# Fitting a nanobody to Zinc finger SWIM-type containing 7

The surface that this nanobody covered on Zinc finger SWIM-type containing 7 was built from several helices and their adjoining loops. It mixed hydrophobic side chains with charged ones and stretches of exposed backbone.

Target sequence: MAVALPGVVEELLSEMAAAVRESARIPDEHLLSLKFIFGASAVQALDLVDRHSVTLISSPSGRRAYQVLGSSGKTYTCLASCHYCSCPAFAFSVLRKSDSLLCKHLLAIYLSQVMGTCQELSVSDKQLTDILLMEKKQEAS

Starting nanobody: QLQLVESGGGLVQAGGSMRLSCAASRNIGNGPMGWHRQAPGKQRELVAKIYLGDTYYADSVKGRFTISRDNTKNTVYLQMNSLKVEDTAVYYCAAYGLYSSNSYWGQGTQVTVSS

The predicted pose of the binder on its target:
């Protein structure tokens, strides 16, 4: 995990991992804390995780990208190591307005790591580059 | 979306062994999964669970049952040894969600232990 989060968020994620280990469930108090910190994005991120929507894509060079399948069927590419997501909410709410610490897709990535449900896909360096170039073309339009 | 299909149940004599399988329709990683059982007239109870390689067992099966996972086959197993008549139940596989209402359940497989 190369990404630094505020200490209160890291502690909450750690407590949630412990709770899953003990009871296979997250106590309501932790879910309420997520909703307090992240608002509506927490509910959406929890749903993305429970639908198994998060995939880690890795290549031999050690480069990693996440893809998150949204409820609309659209796929968003995220670079958790540098706090990036290709979705409009990241550009507007996180970067421009600084209203949120994370978009729902980045939050879903961290929660998927807590749950251990992140799917893994190994690809070639070329395939990863092609995936990133596709996102660049979509963003330019 | 995620579908779980149990198999391997049937009739077995007391003292015998049986292995249940739970095949997932997609890769679920190392997420929390478990086996539950429901005997006639009783509530469904947790038997075993696995999460990130850590396992838990109900006291009634500890030492006799083993849960394991093969991620290459998207399958979770329950090895049941030294079976007792009290183990007779429908066994359900579960993949637990962050919300309990989002958990996925299989349709169940019957295990009958005869004396």
């Amino acid at each position: 995990m190369a990404v630094a989060l505020p200490g209160v968020v890291e502690e909450l994620l750690s407590e949630m991992a412990a709770a899953v280990r003990e009871s296979a469930r997250i106590p309501d108090e932790h879910l309420l804390s997520l909703k307090f910190i992240f608002g509506a994005s927490a509910v959406q991120a929890l749903d993305l995780v429970d639908r198994h929507s998060v995939t880690l894509i890795s290549s031999p060079s050690g480069r990693r990208a996440y893809q998150v399948l949204g409820s609309s069927g659209k796929t968003y590419t995220c670079l958790a190591s540098c706090h990036y997501c290709s979705c409009p909410a990241f550009a507007f709410s996180v970067l421009r307005k600084s209203d949120s610490l994370l978009c729902k897709h980045l939050l879903a990535i961290y929660l998927s790591q807590v749950m251990g449900t992140c799917q893994e896909l190994s690809v070639s360096d070329k395939q990863l580059t092609d995936i990133l170039l596709m996102e660049k073309k979509q963003e330019a339009s | 979306q995620l579908q779980l299909v149990e198999s391997g149940g049937g009739l077995v004599q007391a003292g015998g062994s049986m292995r249940l399988s739970c095949a997932a329709s997609r890769n679920i990683g190392n997420g929390p999964m478990g086996w539950h059982r429901q005997a006639p007239g009783k509530q469904r109870e947790l038997v075993a669970k696995i999460y990130l390689g850590d396992t838990y067992y109900a006291d009634s099966v500890k030492g006799r049952f083993t849960i394991s996972r093969d991620n290459t086959k998207n399958t979770v197993y329950l090895q049941m040894n030294s079976l007792k008549v009290e183990d007779t139940a429908v066994y359900y596989c579960a993949a637990y969600g962050l919300y309990s209402s989002n958990s996925y359940w299989g349709q169940g497989t019957q295990v009958t232990v005869s004396s």

Nothing here was measured: every structure was predicted, and every binding outcome was inferred from those predictions. Each variant was made from, and compared with, the best design so far, called the template. Residues are numbered sequentially along each chain, without an antibody numbering scheme, and all replacements are in the binder.

## The binding loops and the target's charged residues

Predicted affinity improved for L52->Y + Y99->R. In the binder's CDR2, L52 had only grazed target R21 and G116, whereas tyrosine lay against G116 and hydrogen-bonded to the backbone of target Q113. In CDR3, Y99 had rested on target L31 and L46, with its backbone bonded to target D50. Arginine traded those contacts for salt bridges to target D47 and D50. Either replacement could have supplied the gain, and both entered the template.

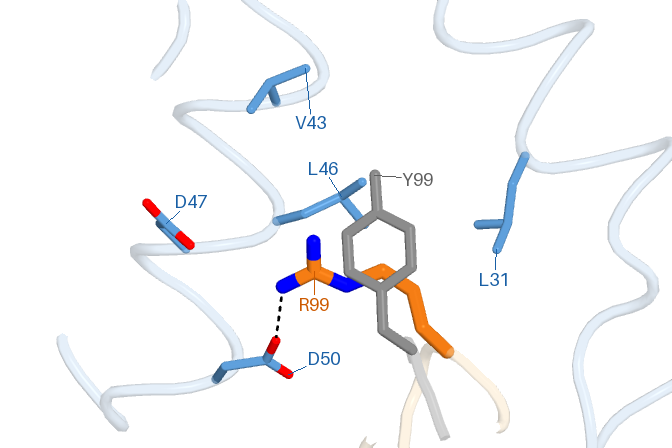
Y99->R, with the old side chain in gray, the new one in orange, and target L31, V43, L46, D47 and D50 in blue. The close-ups each come from a single predicted structure, whose polar contacts are dashed; the text goes by what most predictions agree on, which may be fewer bonds.

With I28->L + S100->R introduced, modelled affinity held about steady. In CDR1, I28 had skimmed target G116 and T117, and the similar leucine stayed just as peripheral while also brushing target H52. In CDR3, S100 had hardly reached target R25, and arginine brought a like charge close to it with no evident net cost. Neither replacement was kept.

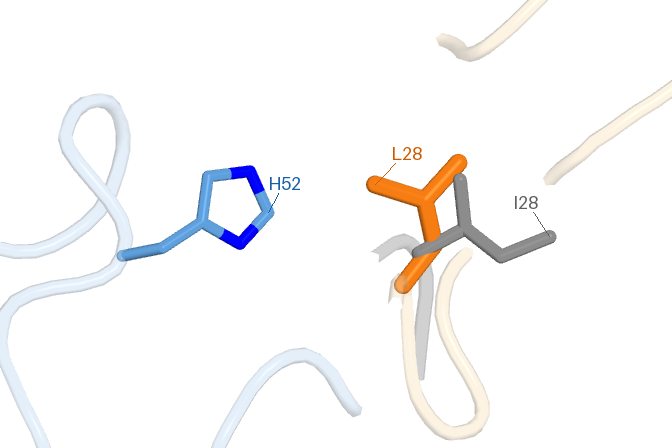
I28->L beside target H52.

Next came D54->S in CDR2, which diminished predicted binding. The aspartate had formed a salt bridge with target R21, which the short, neutral serine scarcely touched. Binder R99 also lost its bridge to target D50. Poorer charge pairing probably explained the decline, and D54 stayed.

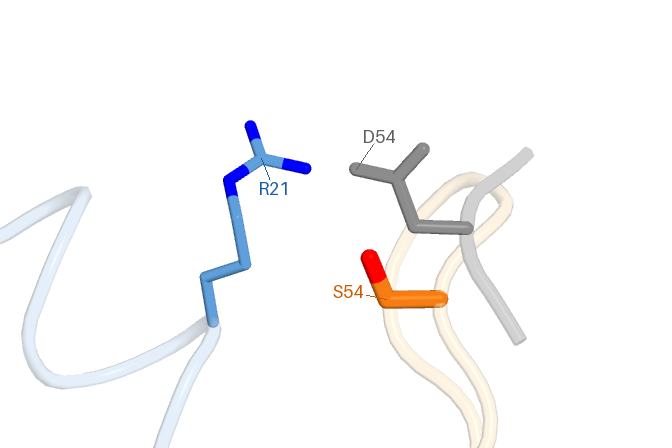
D54->S beside target R21.

## CDR2 and CDR3 against the helices

Expected affinity for Y51->D + R99->K was severely compromised. In CDR2, Y51 had nestled against target V20 and R21 and hydrogen-bonded to the backbone of target V114, while binder R99 had paired with target D47 and D50. The variant could not be placed reliably on the target, leaving its contacts unknown. Lysine preserves a positive charge, so putting an acid in place of a packed ring seemed the likelier culprit, though the effects were not separated. The template stood.

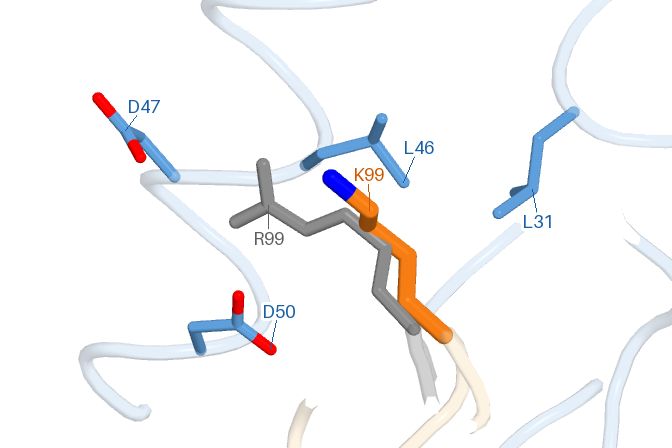
R99->K, with the variant laid onto the template's pose, near target L31, L46, D47 and D50.

With Y51->F + L98->F, computed affinity fell. The first replacement removed the hydroxyl of binder Y51. The second enlarged a CDR3 leucine that had sat among hydrophobic target residues I26, L46, V49 and M115. No dependable binding arrangement emerged, so contacts could not explain the loss, and the pair was dropped.

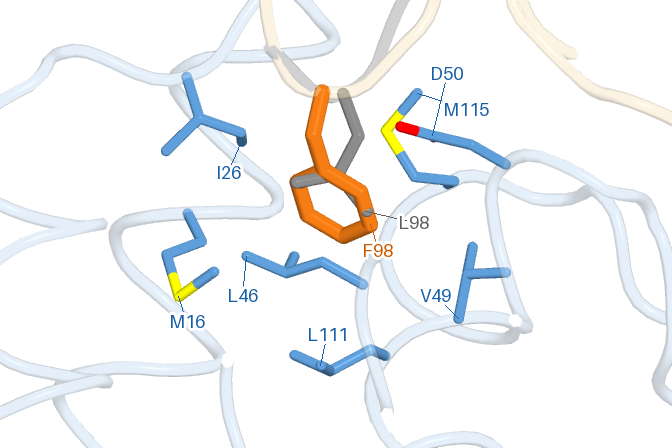
L98->F among target M16, I26, L46, V49, D50, L111 and M115.

Y51->F was then examined alone, and it weakened predicted binding. Phenylalanine still lay against target V20 and R21 and also reached M115, but the hydrogen bond to the target's V114 backbone disappeared. So did the bridge from binder R99 to target D50. The ring alone apparently could not do the tyrosine's whole job, and Y51 remained.

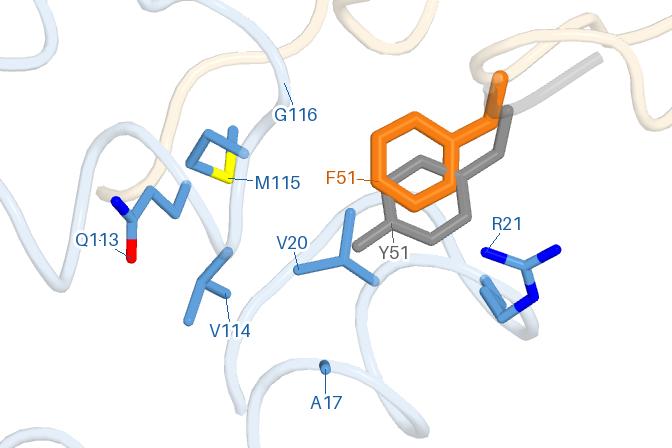
Y51->F with target A17, V20, R21, Q113, V114, M115 and G116.

## Around the target's R25 loop and the neighbouring helix

Predicted affinity was better for S100->R + S103->D, both in CDR3. Binder S103 had no consistent partner, but aspartate formed a salt bridge with target R25. Binder R100 now leaned on R25 despite their shared charge, where serine had only brushed it. Since S100->R had appeared earlier in a neutral pair, the new bridge was a plausible source of the gain, although S103->D was never tried alone. Both replacements were carried forward.

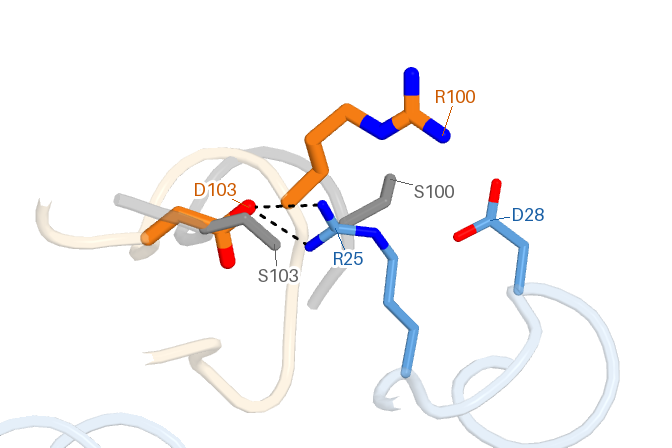
S100->R + S103->D near target R25 and D28.

With Y51->L introduced, modelled affinity dropped. Leucine kept contact with target V20 and R21 but gave up the tyrosine's packing against V114 and M115, along with its hydrogen bond. Nearby, binder P32 lost touch with target V20, and binder K49 lost its bond to the backbone of target E22. A smaller, purely hydrophobic side chain seemed to loosen the whole neighbourhood, and the template kept its tyrosine.

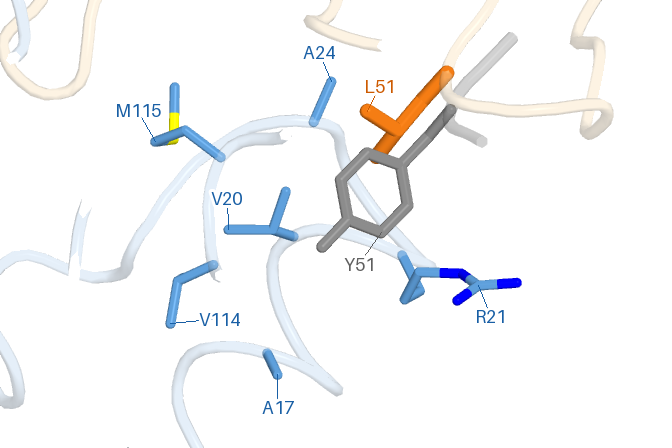
Y51->L with target A17, V20, R21, A24, V114 and M115.

The next variant carried L98->Y in CDR3, which enhanced predicted binding. Like leucine, tyrosine pressed against target I26, L46, D50 and M115, but it reached L31 and let go of V49. Its backbone now hydrogen-bonded to the backbone of target I26 in place of the earlier bond to D50. Target R25 also gained packing from binder Y96 and a hydrogen bond from the backbone of binder G97, while losing its packing with binder R100. The larger ring may have seated CDR3 more snugly along this target loop. Y98 joined the template.

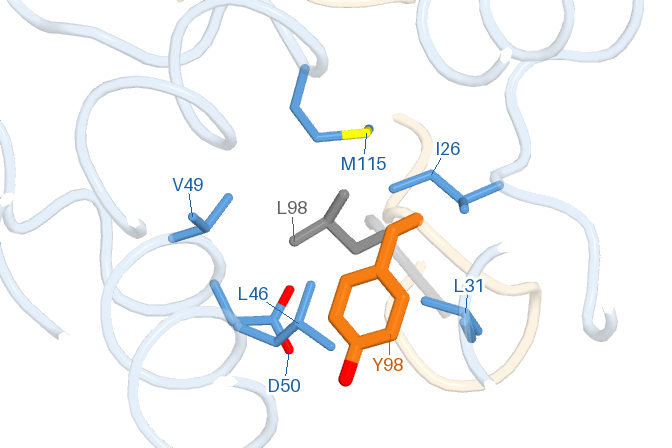
L98->Y among target I26, L31, L46, V49, D50 and M115.

## The target's V20 and R21 face

Expected affinity for D54->I + Y104->A was far lower. Isoleucine could rest on target R21 but could not reproduce the aspartate's salt bridge. At binder position 104 in CDR3, neither tyrosine nor alanine held a lasting contact with the target. The missing bridge echoed the serine result, though removing the tyrosine might also have unsettled the loop. Both replacements were discarded.

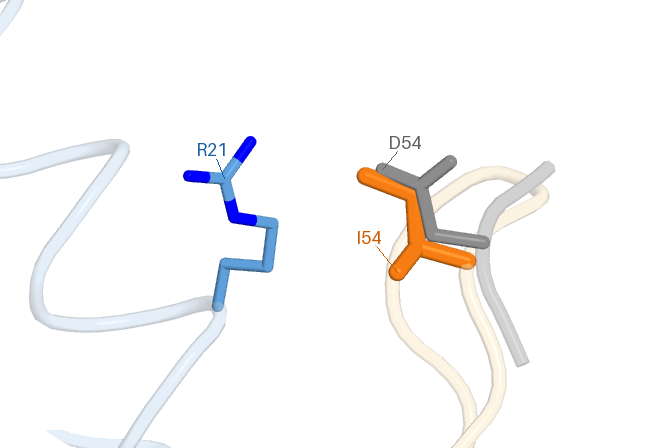
D54->I beside target R21.

With P32->I + Y51->D, computed affinity fell steeply. In CDR1, P32 had fitted against target V20, A24 and M115, beside the patch where binder Y51 packed and bonded to the target's V114 backbone. The variant's position was too uncertain to read new contacts. Aspartate again looked poorly suited to a partly hydrophobic site, but the cost of losing proline could not be separated out. The template was unchanged.

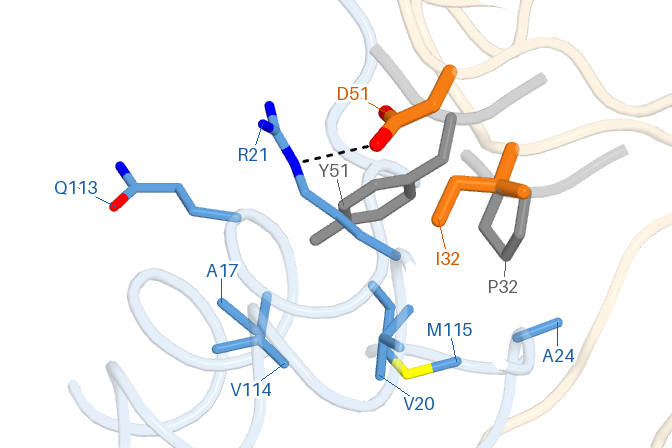
P32->I + Y51->D with target A17, V20, R21, A24, Q113, V114 and M115.

P32->R + D54->G followed, and it greatly diminished predicted binding. Arginine lost the proline's contacts with target V20 and M115, bonded to the backbone of target A24 and lay against the like-charged R25. Glycine left target R21 without its acidic partner. The binder shifted, breaking the bonds from its K49 and Y51 to the backbones of target E22 and V114. New contacts, including a bridge from binder R99 to target D47, evidently did not compensate, and the variant was set aside.

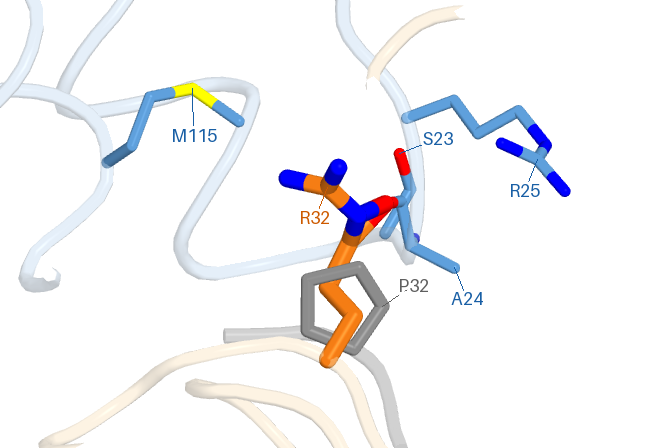
P32->R, with the old binder laid onto the new pose, near target S23, A24, R25 and M115.

## Tyrosines along the target's loops

Predicted affinity declined for Y96->Q in CDR3. The tyrosine had covered target A24 and R25, while glutamine retained only A24. A broad aromatic face makes a good resting surface for arginine, and its loss probably outweighed a new hydrogen bond from binder Y98 to target D50. Y96 was retained.

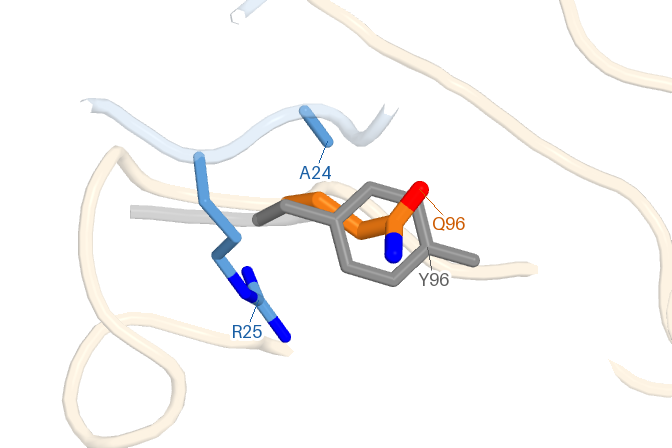
Y96->Q beside target A24 and R25.

With Y96->M + R100->W introduced, modelled affinity dropped sharply. Methionine likewise kept target A24 and lost R25. Tryptophan removed the like charge beside R25 and settled on target L31, an attractive exchange on paper. However, the backbones of binder G97 and Y98 lost their hydrogen bonds to target R25 and I26, suggesting that the pair disturbed the fit of CDR3. Neither replacement was adopted.

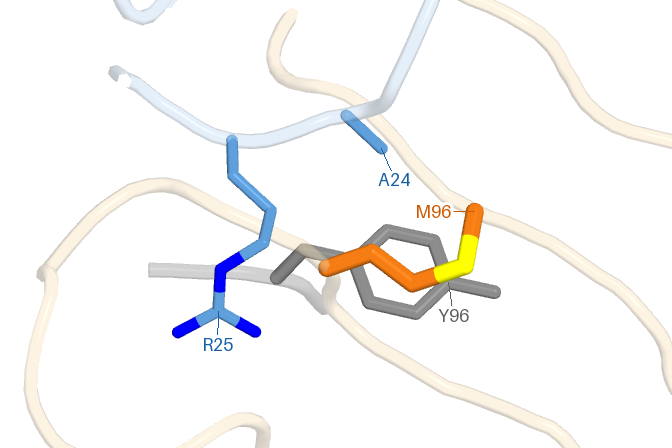
Y96->M beside target A24 and R25.

In CDR2, Y52->N + D54->M weakened predicted binding by a wide margin. It removed both the ring that had lain on target G116 while bonding to the Q113 backbone and the acid that had paired with target R21. No trustworthy placement was found, so blaming those losses remained an inference. The template stayed as it was.

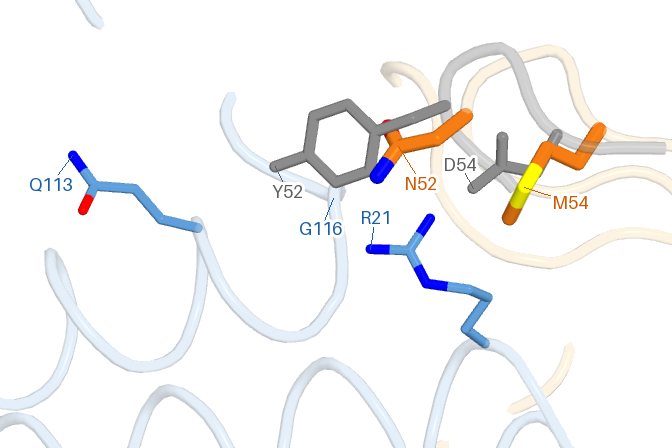
Y52->N + D54->M near target R21, Q113 and G116.

## The whole interface

The best design carried L52->Y + L98->Y + Y99->R + S100->R + S103->D. Its predicted binding was far better than that of the starting nanobody, and its interface was modelled with moderate confidence.

Final nanobody: QLQLVESGGGLVQAGGSMRLSCAASRNIGNGPMGWHRQAPGKQRELVAKIYYGDTYYADSVKGRFTISRDNTKNTVYLQMNSLKVEDTAVYYCAAYGYRRSNDYWGQGTQVTVSS

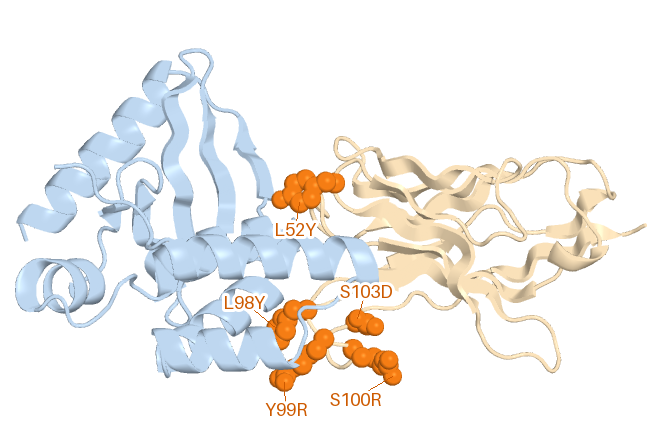
The final complex, with the target in pale blue, the binder in pale orange and the side chains that differ from the start as orange spheres.

The predictions favored tyrosines at the heart of the binder's interface. Position 51 did best with both a ring for target V20 and R21 and a hydroxyl for the V114 backbone. Binder Y98 spanned the hydrophobic patch of target I26, L31, L46 and M115, and binder Y96 covered target A24 and R25. Backbone hydrogen bonds tied binder N30 and G31 to target G116, and binder G97 and Y98 to the target's R25 loop.

Around that core, they favored acids facing the target's arginines: binder D54 for R21 and, less certainly, binder D103 for R25. Support for a compact P32 and an aromatic Y52 in the binder came only from paired replacements, as did support for its R99, which held no steady contact in the final model. The changes to avoid, on these predictions, were trimming or charging binder Y51, neutralizing D54, removing the ring at position 96, and pulling CDR3 away from the target's R25 loop.